Biochemist: The target is the ribosomal protein S18 acetylase RimI from Actinopolymorpha: MRVVIHVRRYQASDRPQIRTLHDRVWPPWHKGPEPPGWFTDLERIEECYLAFWVAVEERDGSEVLVGMVGADLPGADVPPHLVEGRAKLAHLSRMRIAPECRRQGVGARLCGTLVDWAAANELEAVVTNTPSNNPPARSLYRKVGFTEVGTTVVGPAELMWFDLPFQGGVRTL

The starting nanobody is: QVQLQESGGGLVQAGGSLRLSCAVSGITFSNYFMYWYRQAPGKQRELVAIITPDRSTYYADSAKGRFTISRDNTKNTVYLQMDNLKPEDTAVYYCNALRQDDNYWGQGTQVTVSS

Computed backbone of the complex, before any changes:
């Protein structure tokens, strides 16, 4: 029996497994319960995301969700320099990979699919961030073509920002 | 057959107001991110405003404080209320709908602001 992982478009029926995956892999360094309201977007994916993808594994005729990623609009926390003068822009967010499926290229396939979607829909760039102390995410984003462009501080966290332009040059902070 | 039809353009004196509409058919309108763009003669198309399915709004600097984007999901229509119009607002205004693989443009409506 061979394990096969597929990347496909999100469907509304995926919501229960999306929540389950998020709860499994919500960063363990965050002490205490999930802050109220921080991830309500995962209950409203059709309303919050330009596009959303899942990675699924076939098991006994059923799909098990093992990864996710979404493209939404840049929020107020995105540095203005990355947003100004760009008519159409996406923010890569909610990147989650089941621990048992890591190091199998699932993250690169999810990100690559999002980047290809953005190019096909004439977006000018994709931006994203991750905590500066997250080497695996930083390495992944660099491998798929993002450039590290500077940091911001949000509360106790330092975020590394990434830019992947399709038009114009990389924008450094 | 997806159609986006802009209307409400016209000629207006500086300081005046116009309300643009974009009527949408052939899609599940409530799930689409709706954009207003404009293009003046000899210039590149530029963003004016965005409204999300949940009615969050975003504005270009040139529009902030003067323009208001809104949507009526029961009428499948997005609006742009433009107040305190200036000659530099003269352009063809386009609506755009984006969701997943769907990226649809309207034909545009002319706005002309005279001094």
């Amino acid at each position: 029996m061979r394990v096969v992982i597929h990347v496909r478009r999100y469907q509304a029926s995926d919501r229960p497994q999306i929540r389950t995956l998020h709860d499994r892999v919500w960063p363990p360094w965050h002490k205490g319960p999930e802050p109220p309201g921080w991830f309500t977007d995962l209950e409203r994916i059709e309303e919050c995301y330009l596009a959303f993808w899942v990675a699924v594994e076939e098991r006994d005729g059923s799909e098990v969700l093992v990864g996710m990623v979404g493209a939404d609009l840049p929020g107020a926390d995105v540095p203005p320099h990355l947003v100004e003068g760009r008519a159409k822009l996406a923010h890569l967010s909610r990147m989650r990979i089941a621990p048992e499926c890591r190091r199998q290229g699932v993250g690169a396939r999810l990100c690559g699919t999002l980047v290809d979607w953005a190019a096909a829909n004439e977006l000018e760039a994709v931006v994203t961030n991750t905590p500066s102390n997250n080497p695996p995410a930083r390495s992944l984003y660099r491998k798929v073509g993002f450039t590290e462009v500077g940091t911001t501080v949000v509360g106790p966290a330092e975020l590394m920002w990434f830019d992947l332009p399709f038009q114009g040059g990389v924008r450094t902070l | 057959q997806v159609q986006l039809q802009e209307s409400g353009g016209g000629l207006v004196q500086a300081g005046g107001s116009l309300r643009l509409s974009c009527a949408v058919s052939g899609i599940t309108f409530s799930n689409y991110f709706m954009y207003w763009y404009r293009q003046a003669p000899g210039k590149q198309r530029e963003l004016v405003a965005i409204i999300t399915p949940d009615r969050s709004t975003y504005y270009a600097d040139s529009a902030k404080g003067r323009f208001t984007i809104s949507r009526d999901n029961t009428k499948n229509t997005v609006y742009l209320q433009m107040d305190n119009l200036k000659p530099e607002d003269t352009a063809v205004y386009y609506c755009n709908a984006l969701r997943q693989d769907d990226n649809y443009w309207g034909q545009g409506t002319q706005v002309t602001v005279s001094s």

Structural biologist: All structures and outcomes here are computed predictions, so experiments might show something different.

Biochemist: Numbering sequentially along each chain, what does changing the binder's proline 53 to histidine do in CDR2?

Structural biologist: The mutant is predicted to bind far worse. Pro53 rests against target Glu47, and with histidine the binder has no reliable placement. The proline's compact shape or backbone rigidity may matter.

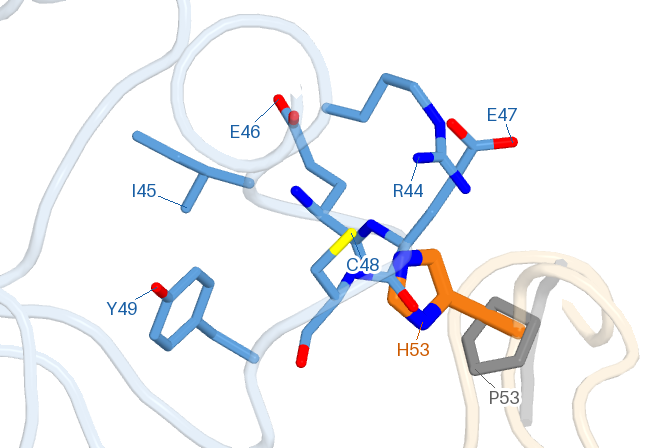
Proline 53 to histidine, overlaid on the earlier pose, with the old side chain gray, the new one orange and target residues, including Glu47, blue. Dashes in these pictures mark polar contacts in a single prediction; the description keeps to bonds found in a majority of the models.

Biochemist: What about leucine 98 to glutamate, in CDR3?

Structural biologist: The modelled interface deteriorates sharply. Leu98 lies against target Leu50 and Asn121, whereas the mutant finds no convincing arrangement. Burying a charge beside a leucine is probably costly.

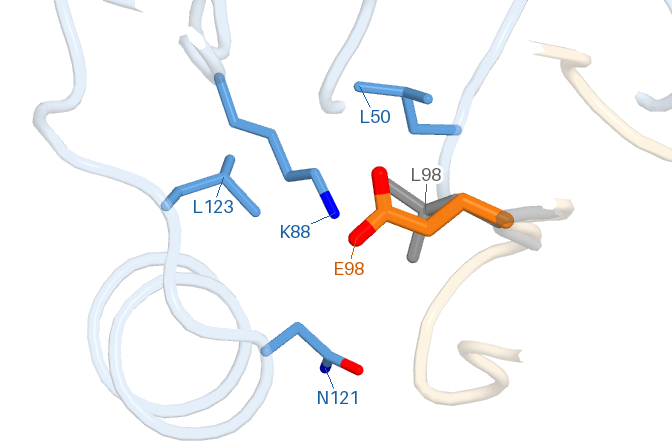
Leucine 98 to glutamate, overlaid on the earlier pose beside target Leu50, Lys88, Asn121 and Leu123.

Biochemist: And aspartate 54 to arginine, in CDR2?

Structural biologist: Predicted binding is about the same, so the starting sequence remains the working design. A salt bridge with target Arg44 gives way to two neighboring positive charges. However, Arg54 meets target Glu47, and binder Asp101 settles against target Arg9, which may compensate.

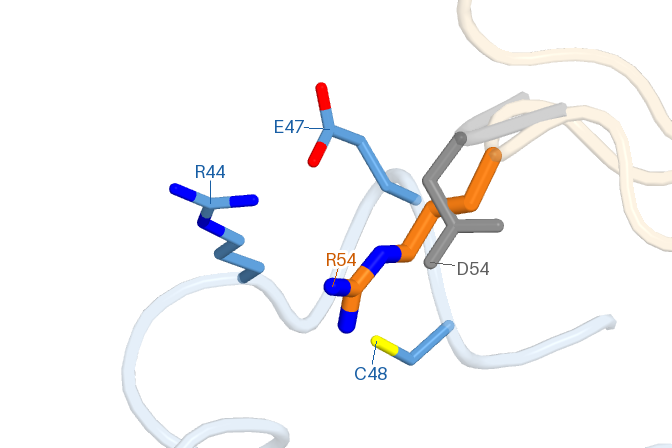
Aspartate 54 to arginine, with target Arg44, Glu47 and Cys48.

Biochemist: How does CDR3 respond to asparagine 96 to serine together with arginine 99 to isoleucine?

Structural biologist: That mutant is far inferior by the score. Asn96 hydrogen-bonds to target Lys88, while Arg99 only grazes target Glu46 and Leu50. Serine may be too short to reach the lysine, but the new complex is uncertain, and neither replacement can be blamed alone.

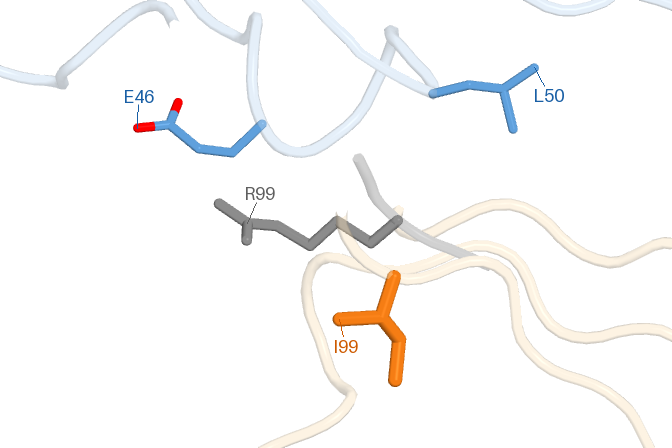
Arginine 99 to isoleucine, overlaid on the earlier pose near target Glu46 and Leu50.

Biochemist: Suppose proline 53 to leucine comes with aspartate 101 to tyrosine, in CDR3?

Structural biologist: The pair is predicted to bind much worse, with no dependable binding geometry. It removes both the proline beside target Glu47 and the carboxylate that forms a salt bridge with target Arg9. Either loss could be responsible.

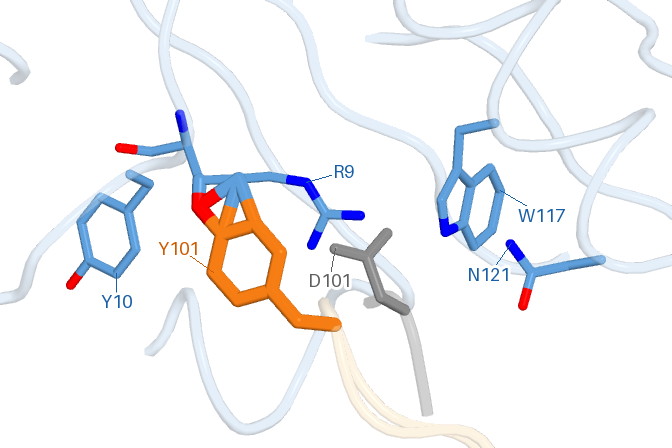
Aspartate 101 to tyrosine, with target Arg9, Tyr10, Trp117 and Asn121.

Biochemist: What does aspartate 101 to asparagine do by itself?

Structural biologist: The modelled interface deteriorates greatly, and the binder's position becomes uncertain. Asparagine is about the same size but neutral, which suggests that the negative charge facing target Arg9 is what counts.

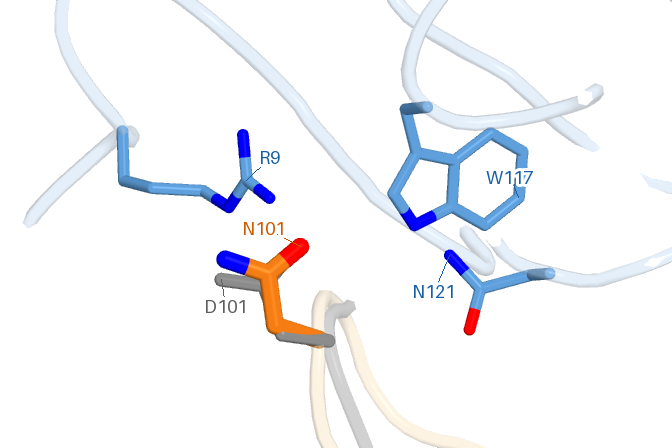
Aspartate 101 to asparagine, with target Arg9, Trp117 and Asn121.

Biochemist: And tyrosine 35 to aspartate, in CDR1?

Structural biologist: By the score it is far inferior, and no trustworthy complex emerges. Tyr35 only brushes target Leu50, Leu73 and Lys88, so its contacts hardly explain so large an effect. Its ring may support neighboring binder residues, or a charge may be unwelcome near those leucines.

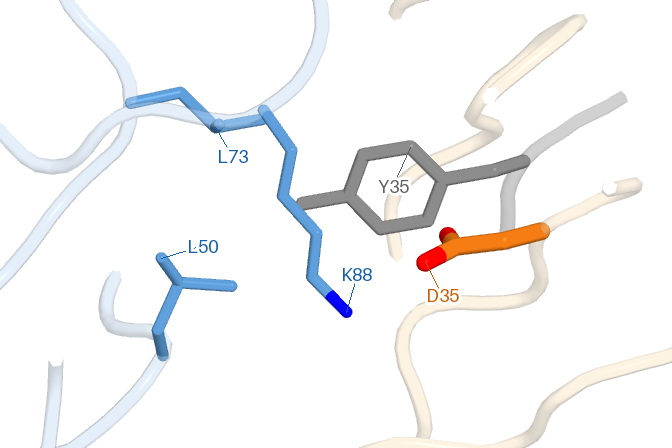
Tyrosine 35 to aspartate, with target Leu50, Leu73 and Lys88.

Biochemist: What follows from glutamine 100 to phenylalanine, in CDR3?

Structural biologist: The score is essentially unchanged, and the working design stays. Both residues touch target Ala51 and use their backbone to hydrogen-bond with target Trp117 and the backbone of Leu50. The ring adds contact with target Arg9 and Phe52, without evident benefit.

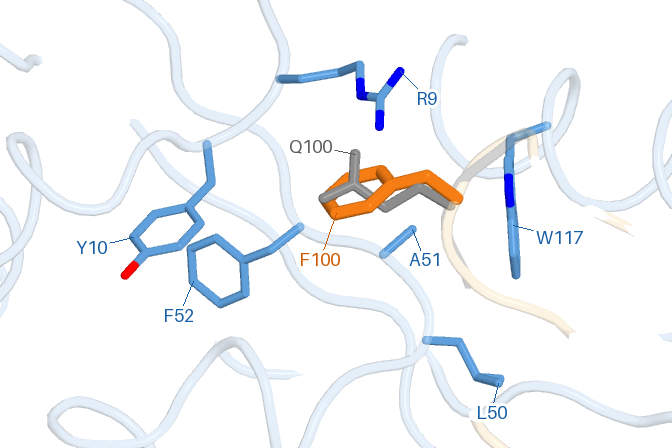
Glutamine 100 to phenylalanine, with target Arg9, Leu50, Ala51, Phe52 and Trp117.

Biochemist: How about tyrosine 35 to arginine, plus isoleucine 50 to serine in CDR2?

Structural biologist: This mutant is predicted to bind far worse and cannot be placed with confidence. Binder Ile50 normally sits against target Leu73, with Tyr35 nearby. Both replacements add polarity at a greasy patch, a plausible cause, though their effects cannot be separated.

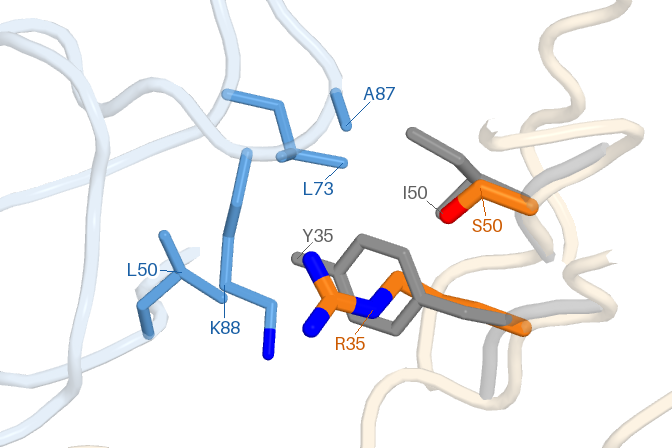
Tyrosine 35 to arginine and isoleucine 50 to serine, overlaid on the earlier pose with target Leu50, Leu73, Ala87 and Lys88.

Biochemist: What about asparagine 31 to arginine in CDR1, with arginine 55 to glycine in CDR2?

Structural biologist: The modelled interface improves, and both replacements enter the working design. Asn31 scarcely reaches target Glu46, whereas the longer, positive Arg31 forms a salt bridge with target Glu47. Position 55 has no consistent target contact before or after. The bridge is a tempting explanation, but glycine could also help by altering the loop.

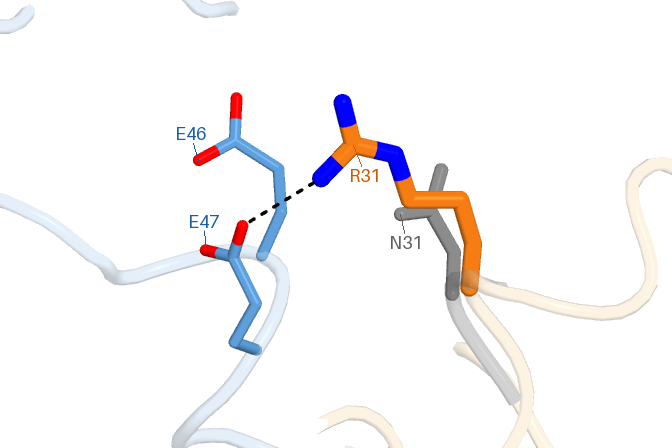
Asparagine 31 to arginine, with target Glu46 and Glu47.

Biochemist: From there, what does asparagine 103 to tyrosine do in CDR3?

Structural biologist: It makes the design far inferior by the score. Asn103 hydrogen-bonds to target Asn121, and a bulky ring probably cannot reproduce that geometry. The mutant's own contacts are too uncertain to read.

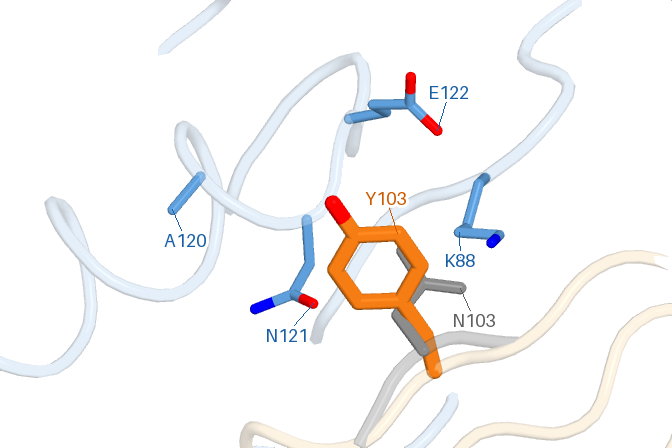
Asparagine 103 to tyrosine, overlaid on the earlier pose near target Lys88, Asn121 and Glu122.

Biochemist: And glutamine 100 to aspartate?

Structural biologist: The mutant is predicted to bind better and becomes the working design. Asp100 keeps the backbone hydrogen bonds to target Leu50 and Trp117 and adds a salt bridge with Arg9. Phenylalanine also reaches that arginine without a gain, so charge seems the useful feature. Elsewhere, binder Arg99 settles against target Glu46 and binder Asn103 hydrogen-bonds to target Glu122, while Arg31 loses its bridge to target Glu47.

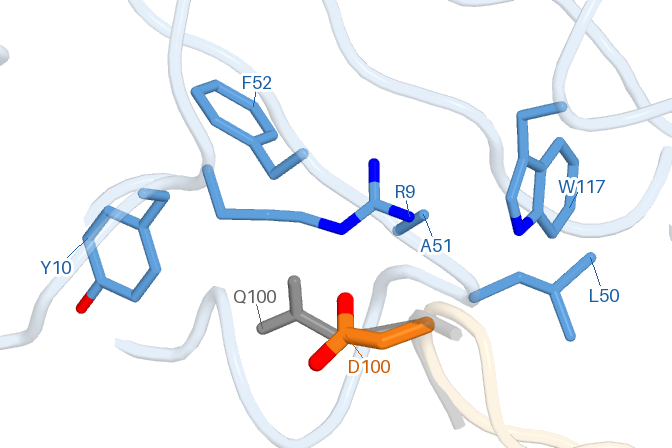
Glutamine 100 to aspartate, with target Arg9, Leu50 and Trp117.

Biochemist: What happens with leucine 98 to phenylalanine?

Structural biologist: The modelled interface improves greatly, so this replacement is carried forward. In the working design, Leu98 touches target Leu50, Lys88 and Asn121. Phenylalanine keeps those neighbors and also reaches Trp117 and Leu123, apparently filling a largely hydrophobic hollow more completely. That reading also fits the poor outcome with glutamate. Meanwhile, binder Asn103 switches a hydrogen bond from target Glu122 to Lys88.

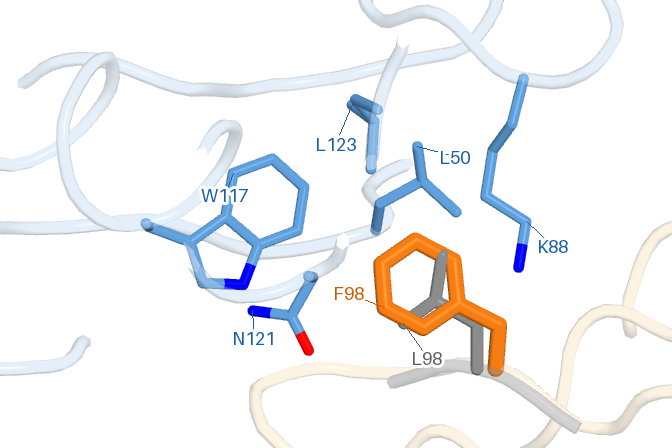
Leucine 98 to phenylalanine, with target Leu50, Lys88, Trp117, Asn121 and Leu123.

Biochemist: How does phenylalanine 33 to isoleucine, in CDR1, fare alongside asparagine 96 to serine?

Structural biologist: It is predicted to bind much worse, with no reliable orientation on the target. Phe33 covers target Tyr49, Leu50 and Leu73, and Asn96 hydrogen-bonds to target Lys88. Smaller side chains may fall short in both places. Both mutants carrying Ser96 fare badly, but neither isolates it.

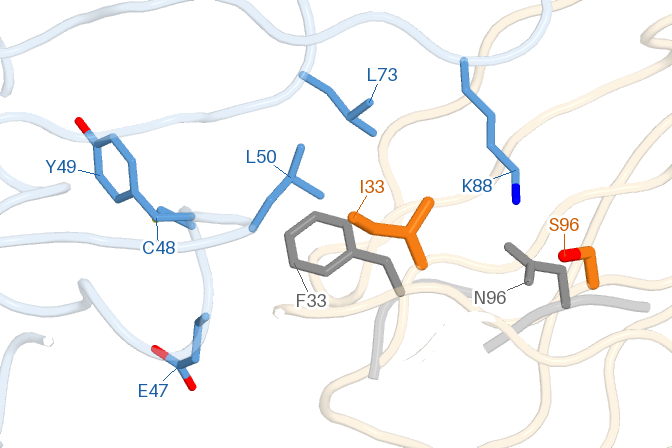
Phenylalanine 33 to isoleucine and asparagine 96 to serine, with target Tyr49, Leu50, Leu73 and Lys88.

Biochemist: And arginine 99 to tyrosine?

Structural biologist: The modelled interface deteriorates, so arginine stays. Arg99 lies along target Glu46 and hydrogen-bonds to its backbone, while tyrosine only skims target Glu46, Tyr49 and Leu50. A flexible, positive hydrogen-bond donor probably suits this acidic edge better than a rigid ring.

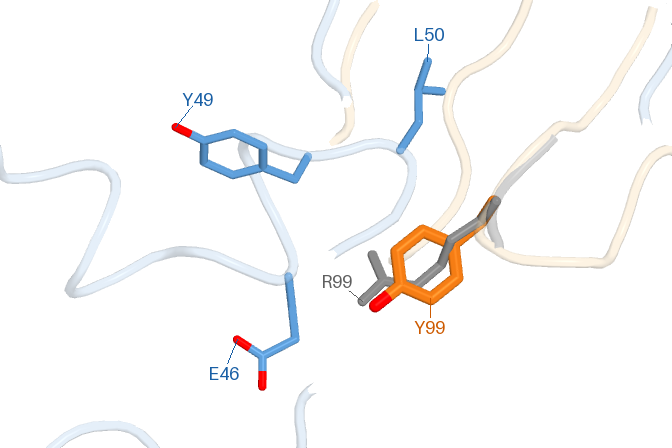
Arginine 99 to tyrosine, with target Glu46, Tyr49 and Leu50.

Biochemist: Which design comes out best overall?

Structural biologist: The one combining asparagine 31 to arginine, arginine 55 to glycine, leucine 98 to phenylalanine and glutamine 100 to aspartate. It is predicted to bind far better than the start, and its interface is modelled with confidence.

Its sequence is: QVQLQESGGGLVQAGGSLRLSCAVSGITFSRYFMYWYRQAPGKQRELVAIITPDGSTYYADSAKGRFTISRDNTKNTVYLQMDNLKPEDTAVYYCNAFRDDDNYWGQGTQVTVSS

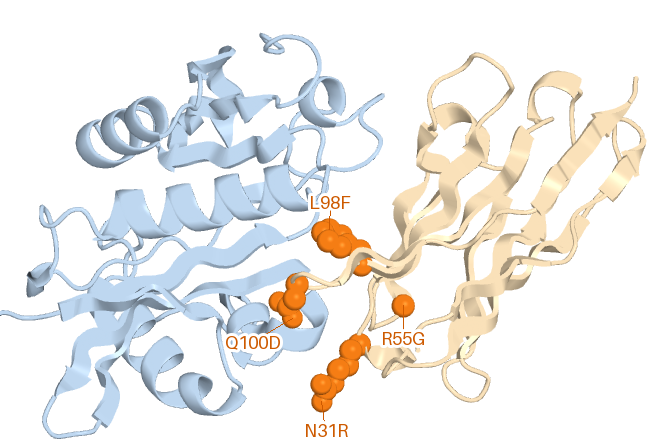
The whole final complex, with the target pale blue, the binder pale orange and the side chains that differ from the start as orange spheres.

Biochemist: So what does this target want from a binder?

Structural biologist: The predictions favor a CDR3 with phenylalanine at 98, among target Leu50, Trp117 and Leu123, and aspartates at 100 and 101 facing target Arg9, with the backbone bonds of position 100 intact. Around these they favor hydrogen-bonding side chains: Arg99 for target Glu46, Asn103 for target Asn121 and Lys88, and probably Asn96 for that same lysine.

Outside CDR3, they favor keeping Tyr35 and Pro53 and, on evidence from paired replacements only, hydrophobic Phe33 and Ile50 against target Leu73. Position 54 tolerates either charge, and Arg31 and Gly55 are supported only as a pair. The changes to avoid, by these predictions, are a charge at 35, glutamate at 98, a neutral residue at 101, histidine at 53, and tyrosine at 99 or 103.